Side-chain replacements in an antibody Fv against a bacterial WYL domain-containing protein

Target, a WYL domain-containing protein (possibly a single domain of it): MLPNTIQLISQAIKEKRCIAVRYHDQRQIRVVEPHAVYTDERGELVMDGYQTRGHSASGRPPPFWRPFRMSKITAVSVLKETFQPRVAEGFSANRLKYRSGLVAIVQDSQPAFAYVYPAQTTEIGPHLPDGLRR

Starting Fv: VH: QVQLVQSGAEVKKPGASVKVSCKASGYTFLDHWIHWVRQAPGQGLEWMGRILPIINNTKYAPRLQDRVTMTRDTSTSTVYMELSSLRSEDTAVYYCARGLRFFTKDNTGLDYWGQGTTVTVSS VL: DVVMTQSPLSLPVTLGQPASISCKSSQSLQDDEGINYLNWFQQRPGQSPRRLIYKASNRSSGVPDRFSGSGSGTDFTLKISRVEAEDVGVYYCMQDDKAPFTFGQGTRLEIK

Folding the sequences together gives this model.
Amino acid sequence: MLPNTIQLISQAIKEKRCIAVRYHDQRQIRVVEPHAVYTDERGELVMDGYQTRGHSASGRPPPFWRPFRMSKITAVSVLKETFQPRVAEGFSANRLKYRSGLVAIVQDSQPAFAYVYPAQTTEIGPHLPDGLRR
Amino acid sequence: QVQLVQSGAEVKKPGASVKVSCKASGYTFLDHWIHWVRQAPGQGLEWMGRILPIINNTKYAPRLQDRVTMTRDTSTSTVYMELSSLRSEDTAVYYCARGLRFFTKDNTGLDYWGQGTTVTVSS
Amino acid sequence: DVVMTQSPLSLPVTLGQPASISCKSSQSLQDDEGINYLNWFQQRPGQSPRRLIYKASNRSSGVPDRFSGSGSGTDFTLKISRVEAEDVGVYYCMQDDKAPFTFGQGTRLEIK
């Protein structure tokens, strides 16, 4: 993973833009709707993405949800294509995994009062406290 | 080379707060978690939590969550651990230790430790 | 929390003889790629802890090859092939698989 990958994916999350990623040692590209970046219990970065197009190592055709290990993302580009949060497909900002270690998460087009979060930062940068805010 | 230099010993009364600093050098400060671990006299090691400086992300041990705060100053490559509402059982040596670099899966943490900061809480 | 249990808690050893310390976890520390998130630390008297072994079996830089780690899942072992006087201290295992990270109780190694 490149150091700027966090910044690029977090910006795409904030702007609700699709990303093109190369994952693991595979050369083929995946198009993904990035919904959240968070740290797991070990402190490793994970992106919860809804893959809409591209390669799948398992052969399963898109679309599907996949937790992407950010250390295994070898290339990323932010696309002009945008998306809406995939709530009907199972996305919820209230999942336990997003309550601690959250880096970035899509904001619903509805006001934030429709989703109650613990206080955590949603900005990317070294100055922000751990928390989620609009 | 890699160094973590901590602030000096502290003597505190119950109910007070203590803030211990850990200045890092010899590596890329922003890219590594910094952990805090304490050791009461004659006892084992207790993990208190960690901070990732680049994104100011923290994780605290649930037992201490209500009393511990970790912060950093990126301009001085320094992390801070503050423990409030001190009790006599908080008397310990407090260590900072370098954690894993979040970009790579091939390393692990706690490879370099500070010299320790003795905090004594006496009534 | 993952409970880490060391045995023995006290280990008197004759200089030049081997030593072995057991560490057991209350749940598996192995991930789906086979990596075991188990570390060993040495704390000499009056000093900070020093990491000896990470990921169950990898020796940290500068650690003598007389130290070795083995095991997987829930059962782990630290071995010292020939104990030297500088090896006196307390040895801790630690898991870094699930927060909060937890340490064993420690094993005090002493020269007879």

HC and LC mark the binder's heavy and light chains, each numbered sequentially and not by an antibody scheme. All structures and binding outcomes here were computed, and none was measured in an experiment.

The site centred on target residues T39 to L45, where two strands flanked a short loop made of E41 and R42. In the starting model, target R42 lay against LC Y37 and LC F101 and formed a salt bridge with LC D97. HC R50 hydrogen bonded to the backbone of target D40 and E41, HC W33 to the backbone of target G43, and the LC A99 backbone to target E41. Around this turn, CDR-H2 reached target I6, S100, G101 and V103, CDR-H3 covered target M1, I6 and L45, and LC E33 paired with target K72.

1. Introducing HC W33Y/N57I was predicted to raise binding over the starting design. In CDR-H1, the tyrosine kept the tryptophan's packing and backbone hydrogen bond at target G43 but gave up target T39. In CDR-H2, the asparagine had hydrogen bonded to the backbone of target G101, whereas the isoleucine rested against G101 and V103, a plausible setting for a nonpolar side chain. The Fv shifted: HC I55 left target V103 for L2, HC I54 met target M1, and HC F102 met target P3. Neither replacement could be credited alone, and both were carried forward in the running best.

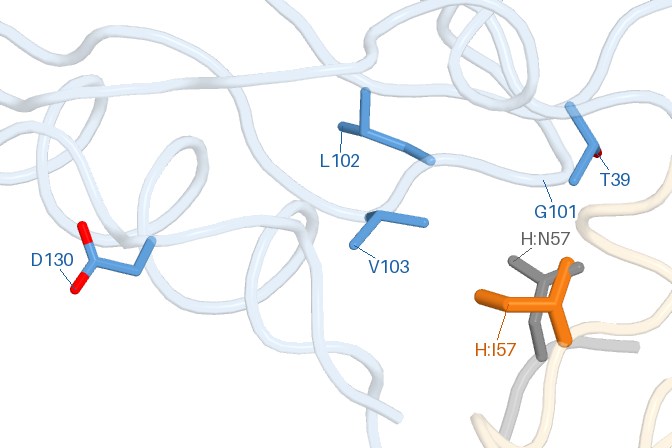
HC N57I beside target T39, G101, L102 and V103, with the old side chain in gray, the new one in orange and target residues in blue. The close-ups each come from a single predicted structure, whose polar contacts are dashed; only those that persist from model to model count as bonds in the text.

2. HC F102V, compared with the running best, was predicted to enhance affinity. This CDR-H3 phenylalanine had spanned target P3, I6 and L45, and the valine retained only L45. Other contacts near the target's N-terminus also disappeared, those of HC I54 with M1, HC I55 with L2 and HC F103 with T5. Lost contacts did not readily explain a gain, though a compact hydrophobic group may have fitted beside L45 more comfortably than a ring. The valine was kept.

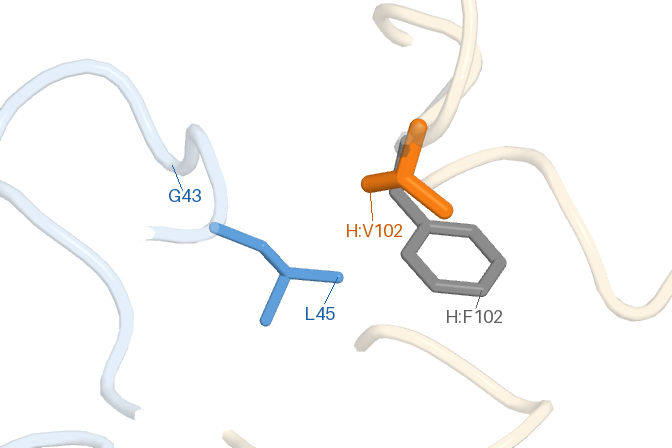
HC F102V near target G43 and L45, with the earlier binder superimposed on the new pose.

3. Our calculations indicated that HC I54F/LC Y37F was roughly neutral toward complex formation. HC I54, in CDR-H2, had lacked a consistent partner, and the phenylalanine reached target P3 and I6. In CDR-L1, LC F37 lay against target R42 as the tyrosine had, suggesting that this contact depended on the ring more than the hydroxyl. Either both replacements mattered little or their effects cancelled. The running best was unchanged.

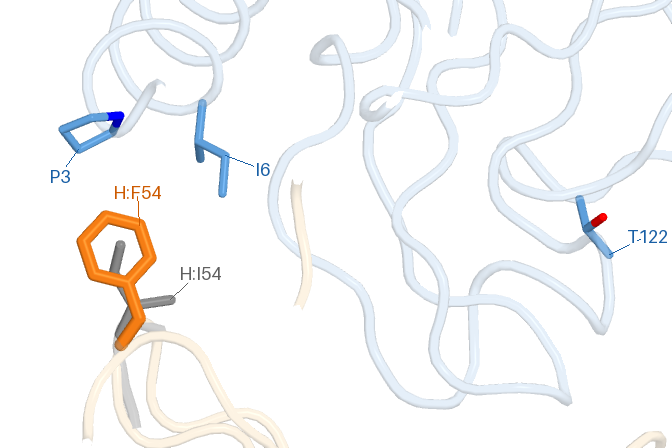
HC I54F with target P3, I6 and T122.

4. The HC R50M candidate was expected to bind about as well as the running best. Methionine could not reproduce this CDR-H2 arginine's hydrogen bonds to the backbone of target D40 and E41, and it only grazed R42 and G43. The binder moved, and LC A99 lost its bond to target E41. However, HC K59 gained hydrogen bonds to target T39 and the D40 backbone, while LC K98 settled against target E41. These new contacts may have made up the loss. The arginine stayed.

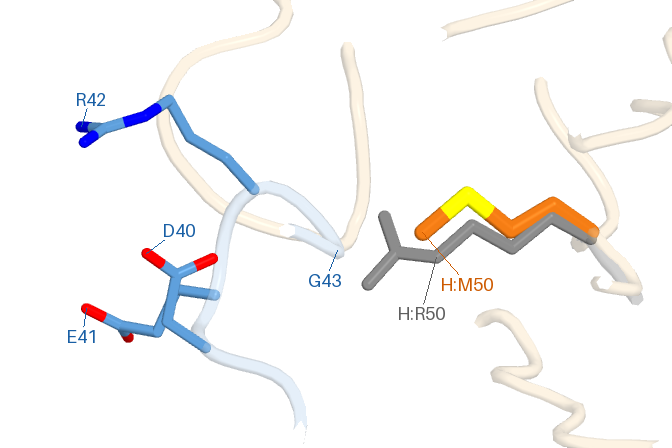
HC R50M beside target D40, E41, R42 and G43.

5. Introducing HC T104G left predicted binding essentially intact. The threonine, in CDR-H3, had only brushed target S71, and the glycine made similarly marginal contact with target L2 and S71. Although the pose shifted, there was apparently little side-chain interaction to lose. The replacement was not adopted.

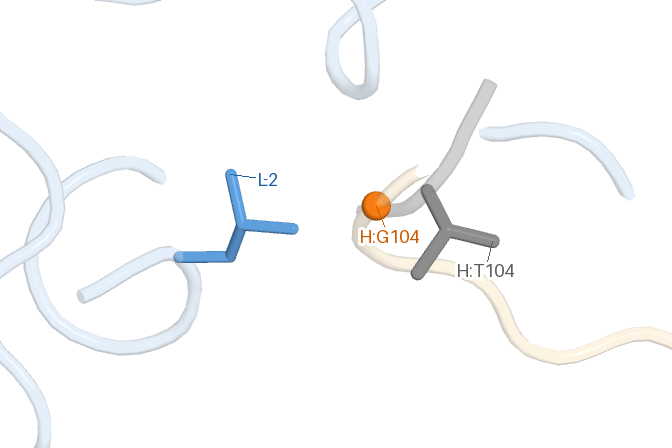
HC T104G near target L2, with the earlier binder overlaid on the new pose.

6. HC F103S was predicted to enhance affinity relative to the running best. The CDR-H3 phenylalanine had leaned on target I6 and L45, whereas the serine only skimmed target M1 and S71 in an altered pose. The contacts alone did not account for the improvement. As at HC 102, removing a bulky ring may have let the Fv seat itself better. This candidate became the running best, now carrying HC W33Y/N57I/F102V/F103S.

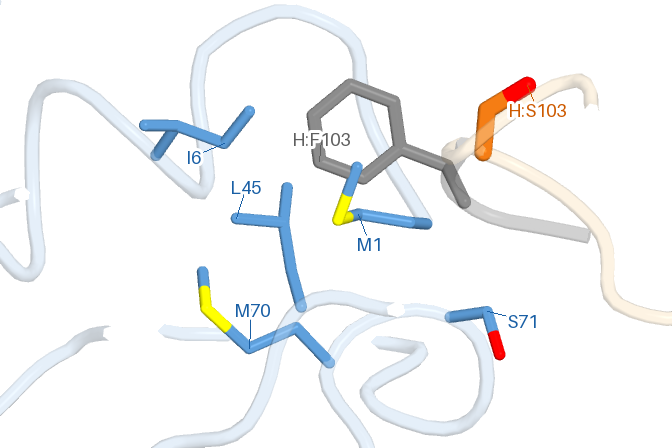
HC F103S among target M1, I6, L45, M70 and S71.

7. Our calculations indicated that HC I54Y/K105Y strongly disfavored complex formation. In the running best, HC I54 sat against target Y117. The tyrosine instead contacted target P3 and I6 and hydrogen bonded to Q7 and the P3 backbone. In CDR-H3, HC K105 had hardly reached target S71, while its replacement lay on target K72. The Fv shifted, bringing HC V102 and S103 onto target L2 and taking HC I55 off target V103. The two rings may have gained their contacts at the expense of a better overall fit, but their effects were not separated here. Neither was kept.

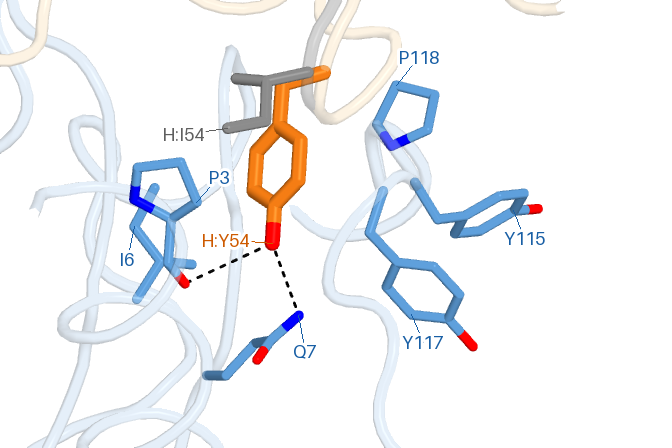
HC I54Y with target P3, I6, Q7, Y115 and Y117.

8. The LC D31S candidate was expected to bind about as tightly as the running best. Both side chains at this CDR-L1 position made only glancing contact with target R42, and elsewhere HC I54 picked up target I6. An aspartate near an arginine can look important, but this one had formed no salt bridge, which probably explained why its charge was dispensable. The running best stood.

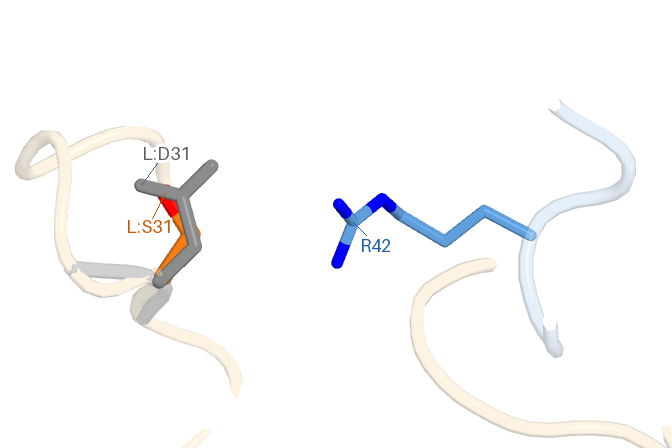
LC D31S next to target R42.

9. Introducing HC R50D was predicted to lower binding. The aspartate made no lasting contact, so the hydrogen bonds to the backbone of target D40 and E41 were lost. Much as with methionine, the pose changed, LC A99 released target E41, LC K98 moved against it, and HC K59 found the target D40 backbone. This time HC K59 also lost target S100. Since methionine had been tolerated, losing the arginine seemed an insufficient explanation, and placing a negative charge near two acidic target residues was a likelier problem. The candidate was dropped.

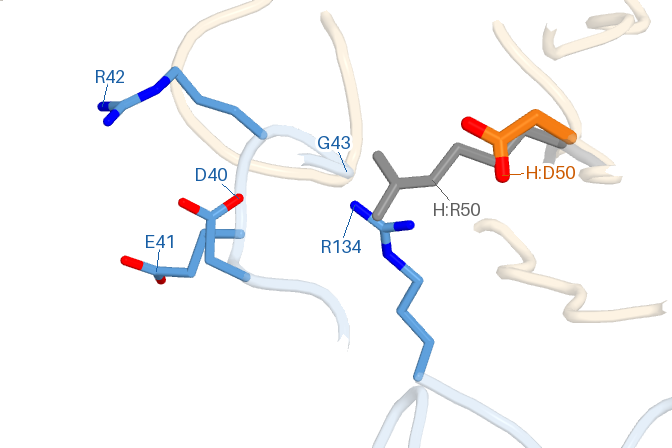
HC R50D with target D40, E41, R42 and G43.

10. HC K59Y, compared with the running best, was predicted to reduce affinity. The CDR-H2 lysine had hydrogen bonded to target S100, while the tyrosine merely rested against it. A new backbone-to-backbone hydrogen bond between LC A99 and target E41 evidently did not compensate. A flexible, positively charged donor may have suited this polar edge better than a rigid ring, and the lysine was retained.

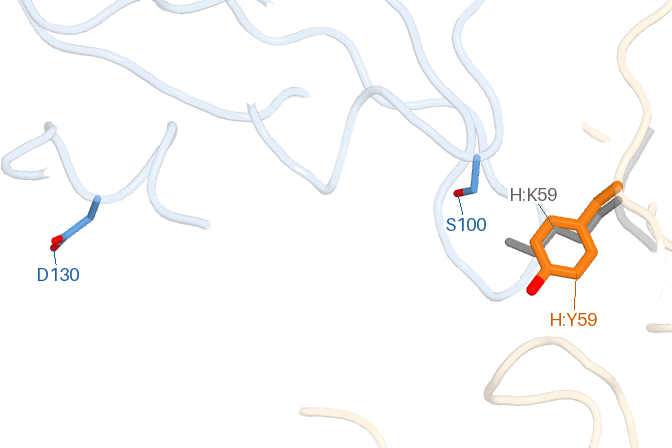
HC K59Y with target S100 and D130.

11. Our calculations indicated that HC P53T/I57N disfavored complex formation by a wide margin. Neither proline nor threonine at HC 53 engaged the target consistently. HC I57 had by now been in only light contact with target T39, G101, L102 and V103, and the restored asparagine hydrogen bonded to the L102 backbone. HC I54 also gained target I6, and HC L100 gained target G43. These contacts did not explain the drop. Removing the proline may have loosened CDR-H2, or the asparagine may have been costly to desolvate, but the pair left this open. Both were discarded.

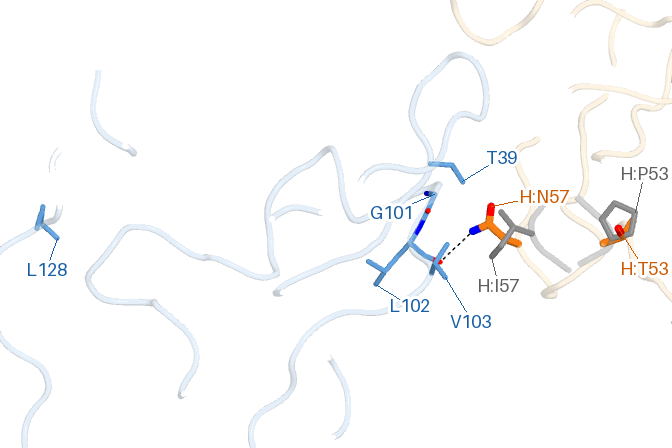
HC P53T/I57N near target T39, G101, L102 and V103.

12. The HC I54Y candidate was expected to bind less tightly than the running best. On its own, the tyrosine again traded target Y117 for packing on I6 and a hydrogen bond to Q7, and the pose again moved. The penalty was smaller than in candidate 7, suggesting that HC K105Y had added to that loss. Phenylalanine had been tolerated in candidate 3, though in another background and with a second replacement, so the hydroxyl or the changed surroundings may have mattered more than ring size. The isoleucine remained.

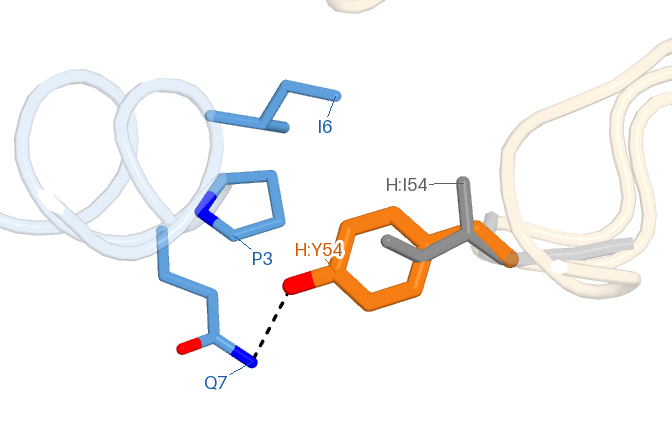
HC I54Y beside target P3, I6 and Q7, with the earlier binder superimposed on the new pose.

13. Introducing HC Y33Q was predicted to lower binding sharply. The glutamine preserved the hydrogen bond to the backbone of target G43 but not the packing against it. As the Fv shifted, HC I55 lost target V103, HC I54 met target P3, HC V102 met target L2, and LC E33 gained a salt bridge to target R69. Glycine leaves its backbone open to a flat ring, and both tryptophan and tyrosine had covered G43, so aromatic packing seemed to be the missing ingredient. The tyrosine was kept.

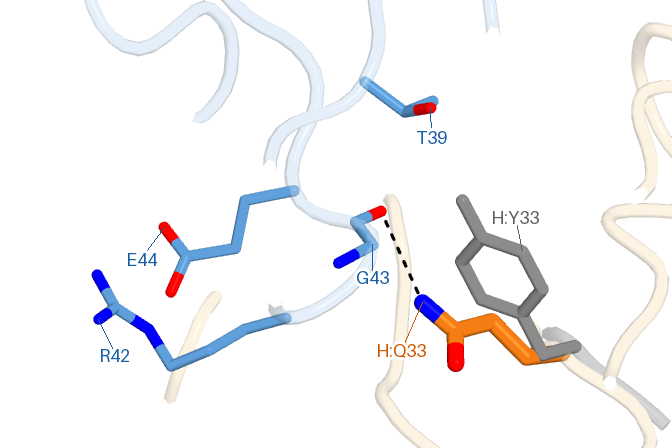
HC Y33Q with target T39, R42, G43 and E44.

14. HC T104G, compared with the running best, was predicted to reduce affinity greatly. Threonine and glycine each only brushed target S71, so the contacts offered no explanation. The same replacement had been neutral in candidate 5, when HC 103 was still phenylalanine. With serine next door, glycine may have left CDR-H3 too flexible, a reminder that tolerance in one background need not transfer to another. The threonine stayed.

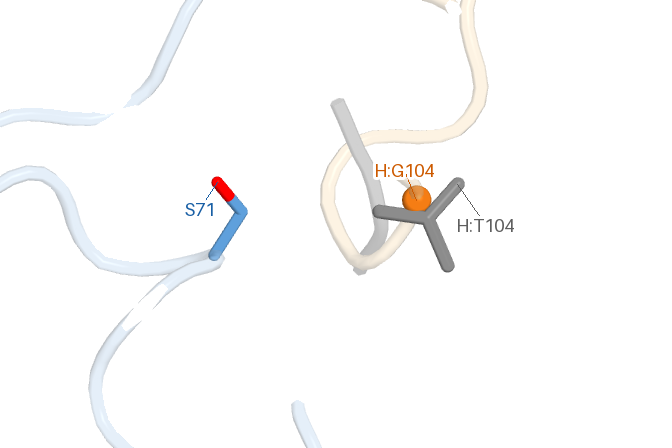
HC T104G beside target S71.

The best design overall was candidate 6, HC W33Y/N57I/F102V/F103S with an unchanged LC. It was predicted to bind far better than the start, and its interface was modelled with confidence.

Final Fv: VH: QVQLVQSGAEVKKPGASVKVSCKASGYTFLDHYIHWVRQAPGQGLEWMGRILPIINITKYAPRLQDRVTMTRDTSTSTVYMELSSLRSEDTAVYYCARGLRVSTKDNTGLDYWGQGTTVTVSS VL: DVVMTQSPLSLPVTLGQPASISCKSSQSLQDDEGINYLNWFQQRPGQSPRRLIYKASNRSSGVPDRFSGSGSGTDFTLKISRVEAEDVGVYYCMQDDKAPFTFGQGTRLEIK

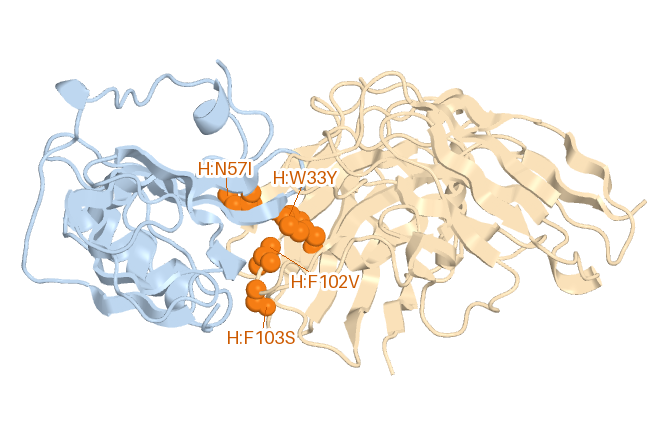
The whole final complex, with the target in pale blue, the binder in pale orange and side chains that differ from the start as orange spheres.

The predictions favored a binder built around the target's D40 to G43 turn. That meant an aromatic hydrogen-bond donor at HC 33 over target G43, and arginine at HC 50, although methionine was tolerated. LC Y37, F101 and D97 surrounded target R42, LC A99 bonded to target E41, and LC E33 paired with target K72, but none of these was tested alone.

Beside the turn, the favored design used aliphatic side chains: HC I54 on target Y117, HC I55 on target V103 and Y115, HC L100 on target E44 and HC V102 on target L45. The predictions also preferred lysine at HC 59 for target S100, and a small residue at HC 103 followed by threonine. Support for HC P53 and I57 came only from paired replacements. They argued against phenylalanine at HC 102 or 103, an acid at HC 50, tyrosine at HC 54 or 59 and probably 105, loss of the ring at HC 33, and glycine at HC 104 next to HC S103.